Researcher: The target is the ribosomal protein L18e/L15P domain-containing protein from Lotus japonicus.

Target sequence: MTLMKRYVLRLFTSLKYITANVVDRNNGRIVATSSTVEHAMKESLECGRSCNAKAAAIVGEVLARRLKVEGLNEGEGRGIHVNVKKEVEKKGFKNQTKIWAVVNALKNNGVKLVLDDEDDTNSSWPNS

Starting minibinder: MTLLERYIQEAREKIEELAKTYPKEEAYRRGMNVYGYYLQMVHENLEDKMDEFGDEMAKILKDIFMN

In silico complex, binder last:
């Protein structure tokens, strides 16, 4: 059986930070990254506690641009896979707005996303 | 050597090798991806060190690519 998922979006959200990585499953390497910790991004961020969705959108916009530079915004036709349900479960449901802000910013900026928030039977990445 | 120092050292070494291997613009883009790999580990395991990691990596990237 051939795996059709190659590029996957991984999100890391916390009270103070948002990091979004696109991972190539074939070799475990990051092919694009975007995070609120970056100095170039800090001047554009206007973060209060509840406006972290705005920061999340900027993270998504920057990630989309970096994916386009790599020629990977459509995942070589496969799309970039994200399991929104699993990402929300990792960080608690109060992070749902931030997660969707990243996802929507990617979609609105030309990234082909494939949402794998069906059953979690296809969750195959190692935990450890 | 702390875990943070180890991550920073590993990232620096990988980025320096990229700078030797690829043209400057491509090496920087690939170096940002090395940075992102270690950043996710800091975010998950050493969140209180995120700003320190970001500051040190910014210095390293400037040192390698702006000189």
């Amino acid at each position: 059986m051939t795996l059709m998922k190659r590029y996957v979006l991984r999100l890391f959200t916390s009270l103070k930070y948002i990091t979004a990585n696109v991972v190539d499953r074939n070799n475990g390497r990051i092919v694009a990254t975007s995070s609120t910790v970056e100095h170039a991004m800090k001047e554009s961020l206007e973060c209060g506690r509840s406006c972290n969705a705005k920061a999340a959108a900027i993270v998504g916009e920057v990630l989309a641009r970096r994916l386009k530079v790599e020629g990977l915004n459509e995942g070589e036709g496969r799309g970039i896979h994200v399991n929104v349900k699993k990402e929300v479960e990792k960080k608690g449901f109060k992070n749902q707005t931030k997660i969707w802000a990243v996802v929507n910013a990617l979609k609105n900026n030309g990234v082909k996303l494939v949402l794998d928030d069906e059953d979690d039977t296809n969750s195959s990445w190692p935990n450890s | 050597m702390t875990l943070l120092e180890r991550y920073i050292q590993e990232a620096r070494e990988k980025i320096e090798e990229l700078a030797k291997t690829y043209p400057k613009e491509e090496a920087y883009r690939r170096g940002m991806n090395v940075y992102g790999y270690y950043l996710q580990m800091v975010h998950e395991n050493l969140e209180d060190k995120m700003d320190e990691f970001g500051d040190e990596m910014a210095k390293i990237l400037k040192d390698i690519f702006m000189n």

All structures and outcomes here come from comparing computed models, not from measurements.

Does the K62R binder hold the target more tightly?

Modeller: Seemingly not; its predicted grip stays similar. Neither lysine nor arginine finds a steady partner from this helix 3 position, and binder A58 loses contact with target H39. The starting sequence remains the working design.

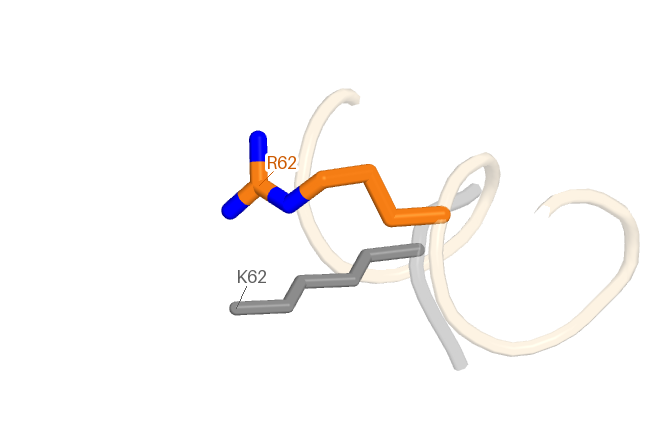
K62R, with no target residue near enough to draw; close-ups show old side chains gray, new ones orange and target residues blue. Only one of the repeated predictions is pictured each time, with dashes for its possible hydrogen bonds; the description keeps to bonds found in a majority of the models.

Researcher: True or false: L39N/D51E and the working design bind about equally?

Modeller: True, as predicted, so neither edit is kept. In helix 2, N39 trades leucine's packing against target T19 and V37 for hydrogen bonds to T19 and S35. In helix 3, E51 still touches target Y17 but loses aspartate's hydrogen bond there and its salt bridge to K42. Gains and losses may cancel.

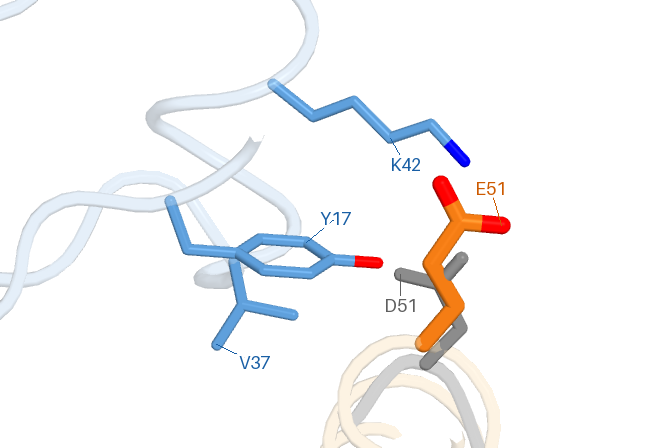
D51E beside target Y17, V37 and K42.

Researcher: Does the binder do better with R29L/D55Q?

Modeller: No, predicted binding is worse. Leucine at 29, in helix 2, cannot replace arginine's salt bridge to target E70, and Q55, in helix 3, loses the hydrogen bond to target H39. Either loss could matter.

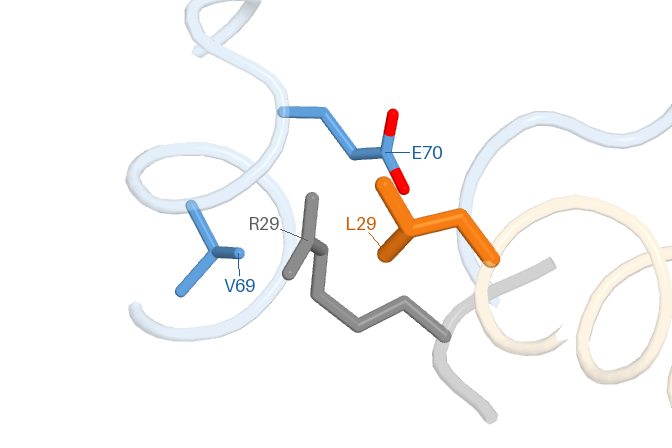
R29L beside target V69 and E70.

Researcher: Would M66L be worth keeping?

Modeller: Not especially; modelled binding barely changes. Neither side chain steadily reaches the target from this end of helix 3. Binder D55 gains a salt bridge to target K42, without evident benefit.

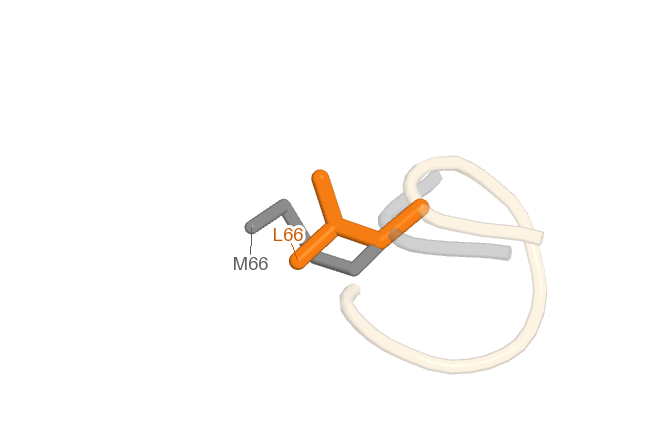
M66L, with no target residue near enough to draw.

Researcher: Is R29K/E47P an upgrade?

Modeller: No, a large predicted downgrade. K29 preserves the salt bridge to target E70, but proline in the binder's loop gives up a hydrogen bond to target S14 and packing against Y17. Binder N33 and Y35 also lose contact with target V31 and E38, respectively. This round cannot separate the two edits.

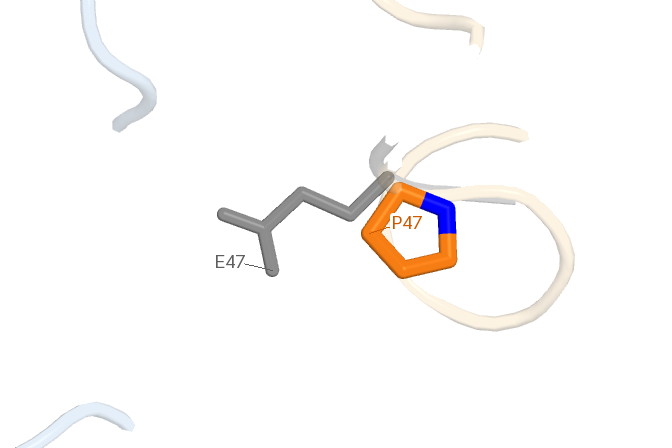
E47P, with the old binder laid onto the new pose.

Researcher: Should R29N count as a gain-of-binding variant?

Modeller: No, it is predicted to lose binding. Short, neutral asparagine only grazes target E70. The missing salt bridge probably outweighs a new contact between binder Y35 and target T33.

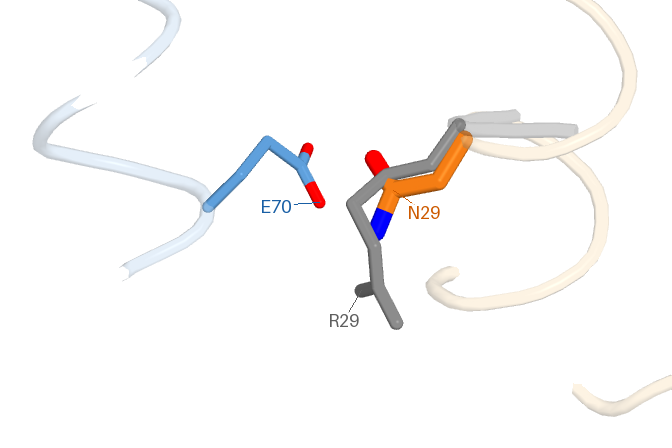
R29N near target E70, with the old binder laid onto the new pose.

Researcher: Does N33D/A58Q hold on more tightly?

Modeller: Seemingly not; its modelled grip loosens. In helix 2, N33 rests against target I30 and V31 and hydrogen-bonds to V31's backbone. Aspartate, lacking the amide donor, instead forms a salt bridge with the target's R29. Binder G36 also loses its backbone bond to target N21. In helix 3, Q58 touches target H39 as alanine does, so N33D is the likelier cause, though it is not isolated.

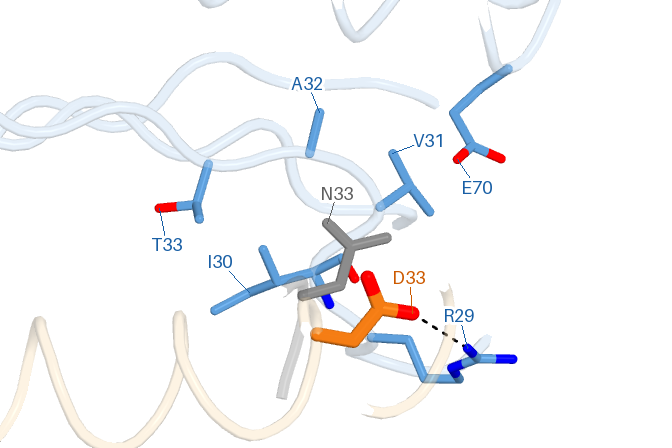
N33D among target R29, I30, V31, A32, T33 and E70.

Researcher: True or false: E44A leaves binding about the same?

Modeller: True, in the prediction. Alanine removes this helix 2 position's contact with target F12, suggesting that the glutamate contributes little. The working design is unchanged.

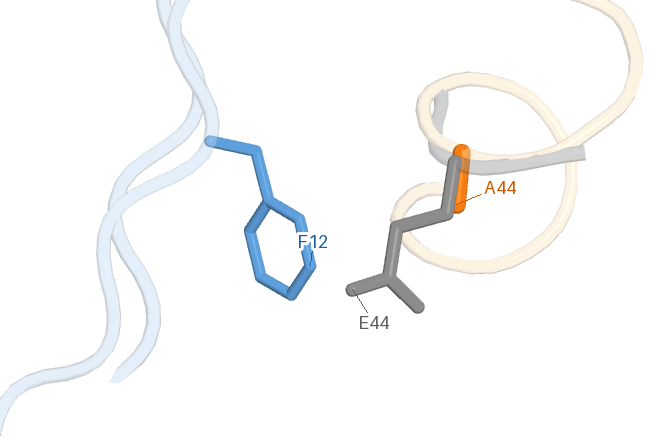
E44A beside target F12.

Researcher: Is binding better with Q40N/D55N?

Modeller: No, it is predicted to be far worse. In helix 2, the shorter N40 keeps the hydrogen bond to target N21 but leans on I30 instead of F12. N55 swaps a hydrogen bond to target H39 for contact with M41. Binder N33 and G36 lose their hydrogen bonds too, so the pair may disturb how helix 2 sits.

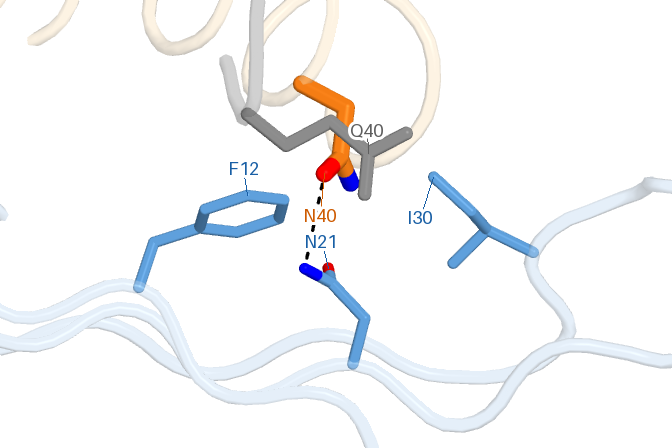
Q40N beside target F12, N21 and I30.

Researcher: If M32H were adopted, would it be worth keeping?

Modeller: Yes, predicted binding improves, and it joins the working design. Methionine at this helix 2 position only brushes target T33, E38 and R66, whereas histidine settles against T33. Its stiffer ring may fit that strand better, although binder D51 loses its salt bridge to target K42.

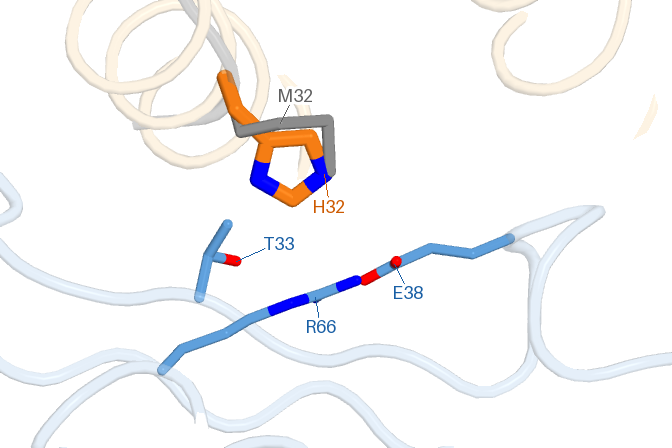
M32H beside target T33, E38 and R66.

Researcher: Is E47P alone an upgrade on that design?

Modeller: No, a predicted downgrade. The binder's loop again loses its hold on target S14 and Y17, although D51 regains the bridge to target K42. Either the lost contacts or proline's restricted backbone could explain the cost.

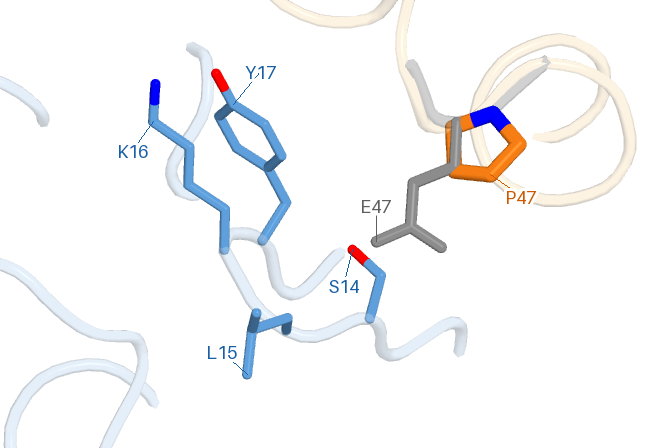
E47P beside target S14, L15, K16 and Y17.

Researcher: Should H43N/K62R count as a gain-of-binding variant?

Modeller: Yes, it gains predicted binding and becomes the working design. In helix 2, N43 keeps contact with target F12 but gives up histidine's packing against Y17 and I18 and hydrogen bonds to S14 and T19. R62, unlike the lysine, bonds to the backbone of target A40. The binder shifts, bringing its Y28 against target E38 and M41 and drawing its N33 away from target V31. K62R alone is neutral in the first round, so the smaller N43 may permit a pose that makes arginine useful, but neither edit can take sole credit.

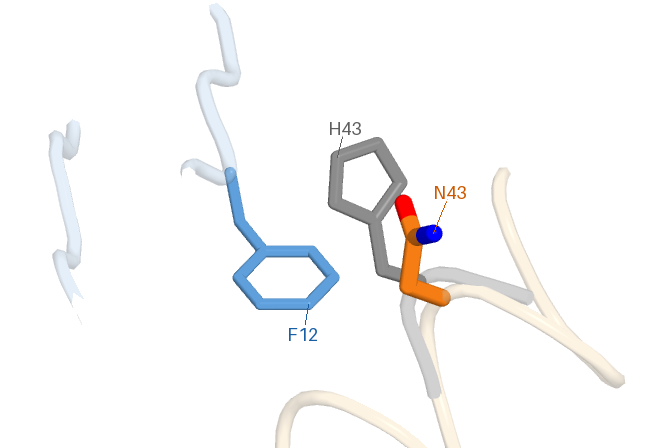
H43N near target F12, with the old binder laid onto the new pose.

Researcher: Does L61N tighten the hold?

Modeller: Seemingly not; the predicted grip loosens sharply. Both side chains reach target M41 from helix 3, but a polar amide is probably a poor partner for greasy methionine. Binder Y28 also loses target E38, and new hydrogen bonds to target R66 and K91 apparently cannot compensate.

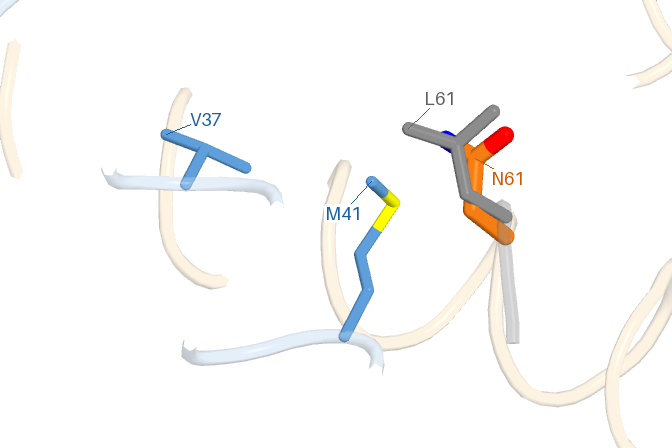
L61N beside target V37 and M41.

Researcher: True or false: R29K/Y35W and the working design bind about equally?

Modeller: False; the variant is predicted to bind far worse. Arginine lies against target R66 and V69 and bridges to E70, while lysine scarcely reaches E70. In helix 2, bulkier W35 loses tyrosine's packing against target S35 and V37. Binder N33 also loses its bond to the backbone of target T33. Both rounds containing R29K fare badly, but neither isolates it.

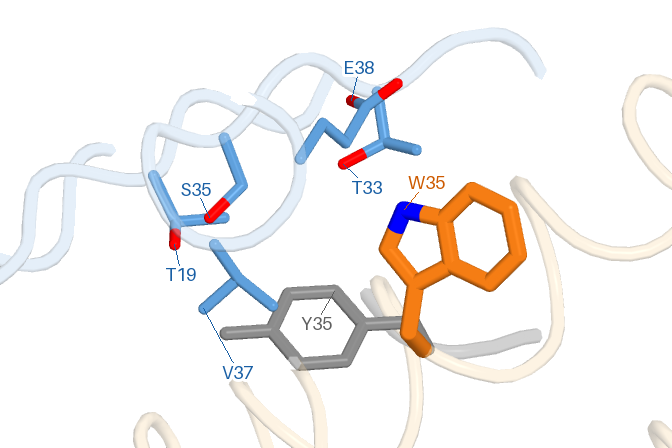
Y35W among target T19, T33, S35, V37 and E38.

Researcher: Does the binder do better with Y28R/N33Y?

Modeller: No, computed binding is far worse. R28, in helix 2, loses tyrosine's hydrogen bond to target E38 and its packing against E38 and M41. Y33 spreads across target I30 through T33, bonding to the backbone of V31 instead of T33. Binder A58 and L61 come away from target A40 and M41, so broader contact on the strand may not offset losses along that target helix.

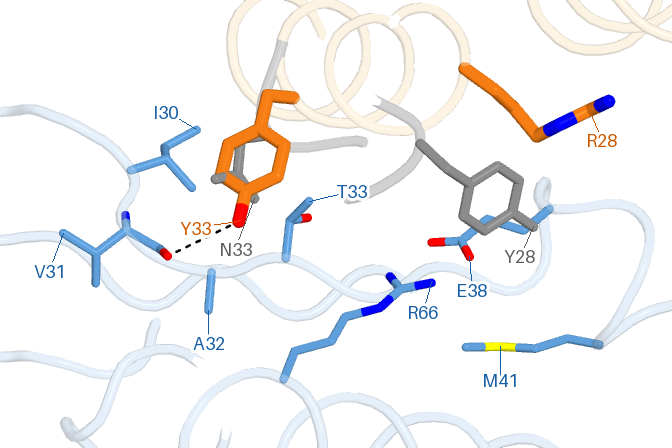
Y28R/N33Y near target I30, V31, T33, E38 and M41.

Researcher: Would Q40M be worth keeping?

Modeller: Not especially; predicted binding barely changes, so glutamine stays. Methionine loses the hydrogen bond to target N21 but keeps contact with F12 and adds I30 and W125. The extra nonpolar packing may repay the lost bond.

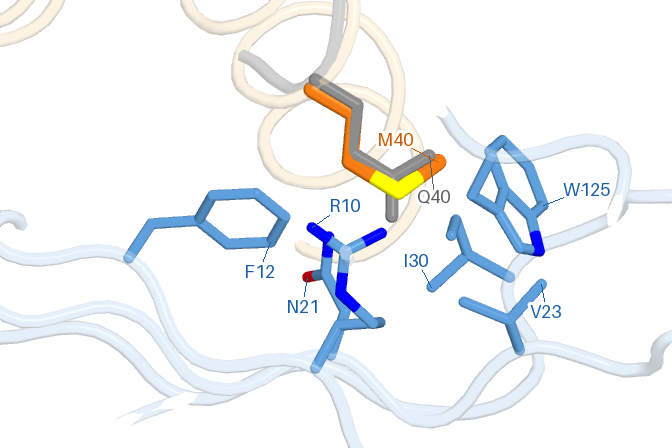
Q40M among target R10, F12, N21, V23, I30 and W125.

Researcher: Which design is best overall?

Modeller: The one carrying M32H/H43N/K62R. It is predicted to bind far better than the start, with a confidently modelled interface.

Final sequence: MTLLERYIQEAREKIEELAKTYPKEEAYRRGHNVYGYYLQMVNENLEDKMDEFGDEMAKILRDIFMN

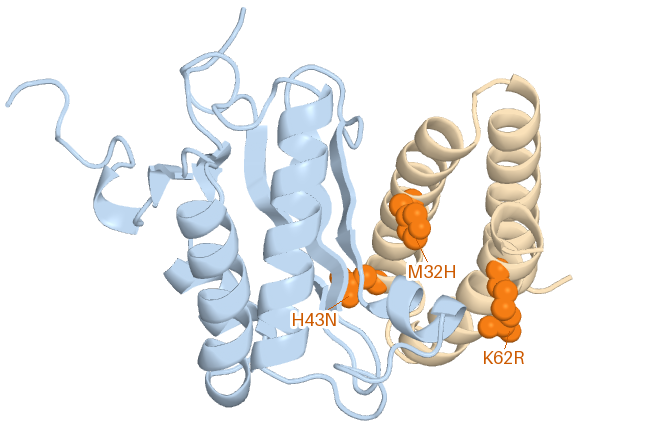
The final complex, with the target pale blue, the binder pale orange and the changed side chains as orange spheres.

Researcher: What does this target want from a binder?

Modeller: The predictions favor helix 2 lying across the target's strands. There, binder N33 offers an amide to the backbone of target T33, G36 bonds to target N21, and L39, Q40 and N43 gather around target F12. Position 40 seems to need reach, accepting glutamine or methionine. Arginine is favored at binder 29 for target E70, and histidine at 32, which ends up against target E38.

Around target V37 to M41, they favor binder tyrosines at 28 and 35, hydrophobic leucine at 61, and arginine at 62 together with N43. Binder D51 and D55 supply polar contacts to the target's S14 to Y17 loop, though no round probes them in the final pose.

On the binder, the predictions argue against asparagine at 29 or 61 and, at least in the earlier pose, proline at 47. Y28R, R29K, R29L, N33D, N33Y, Y35W, Q40N and neutral amides at 55 also look risky, but that evidence comes only from paired edits.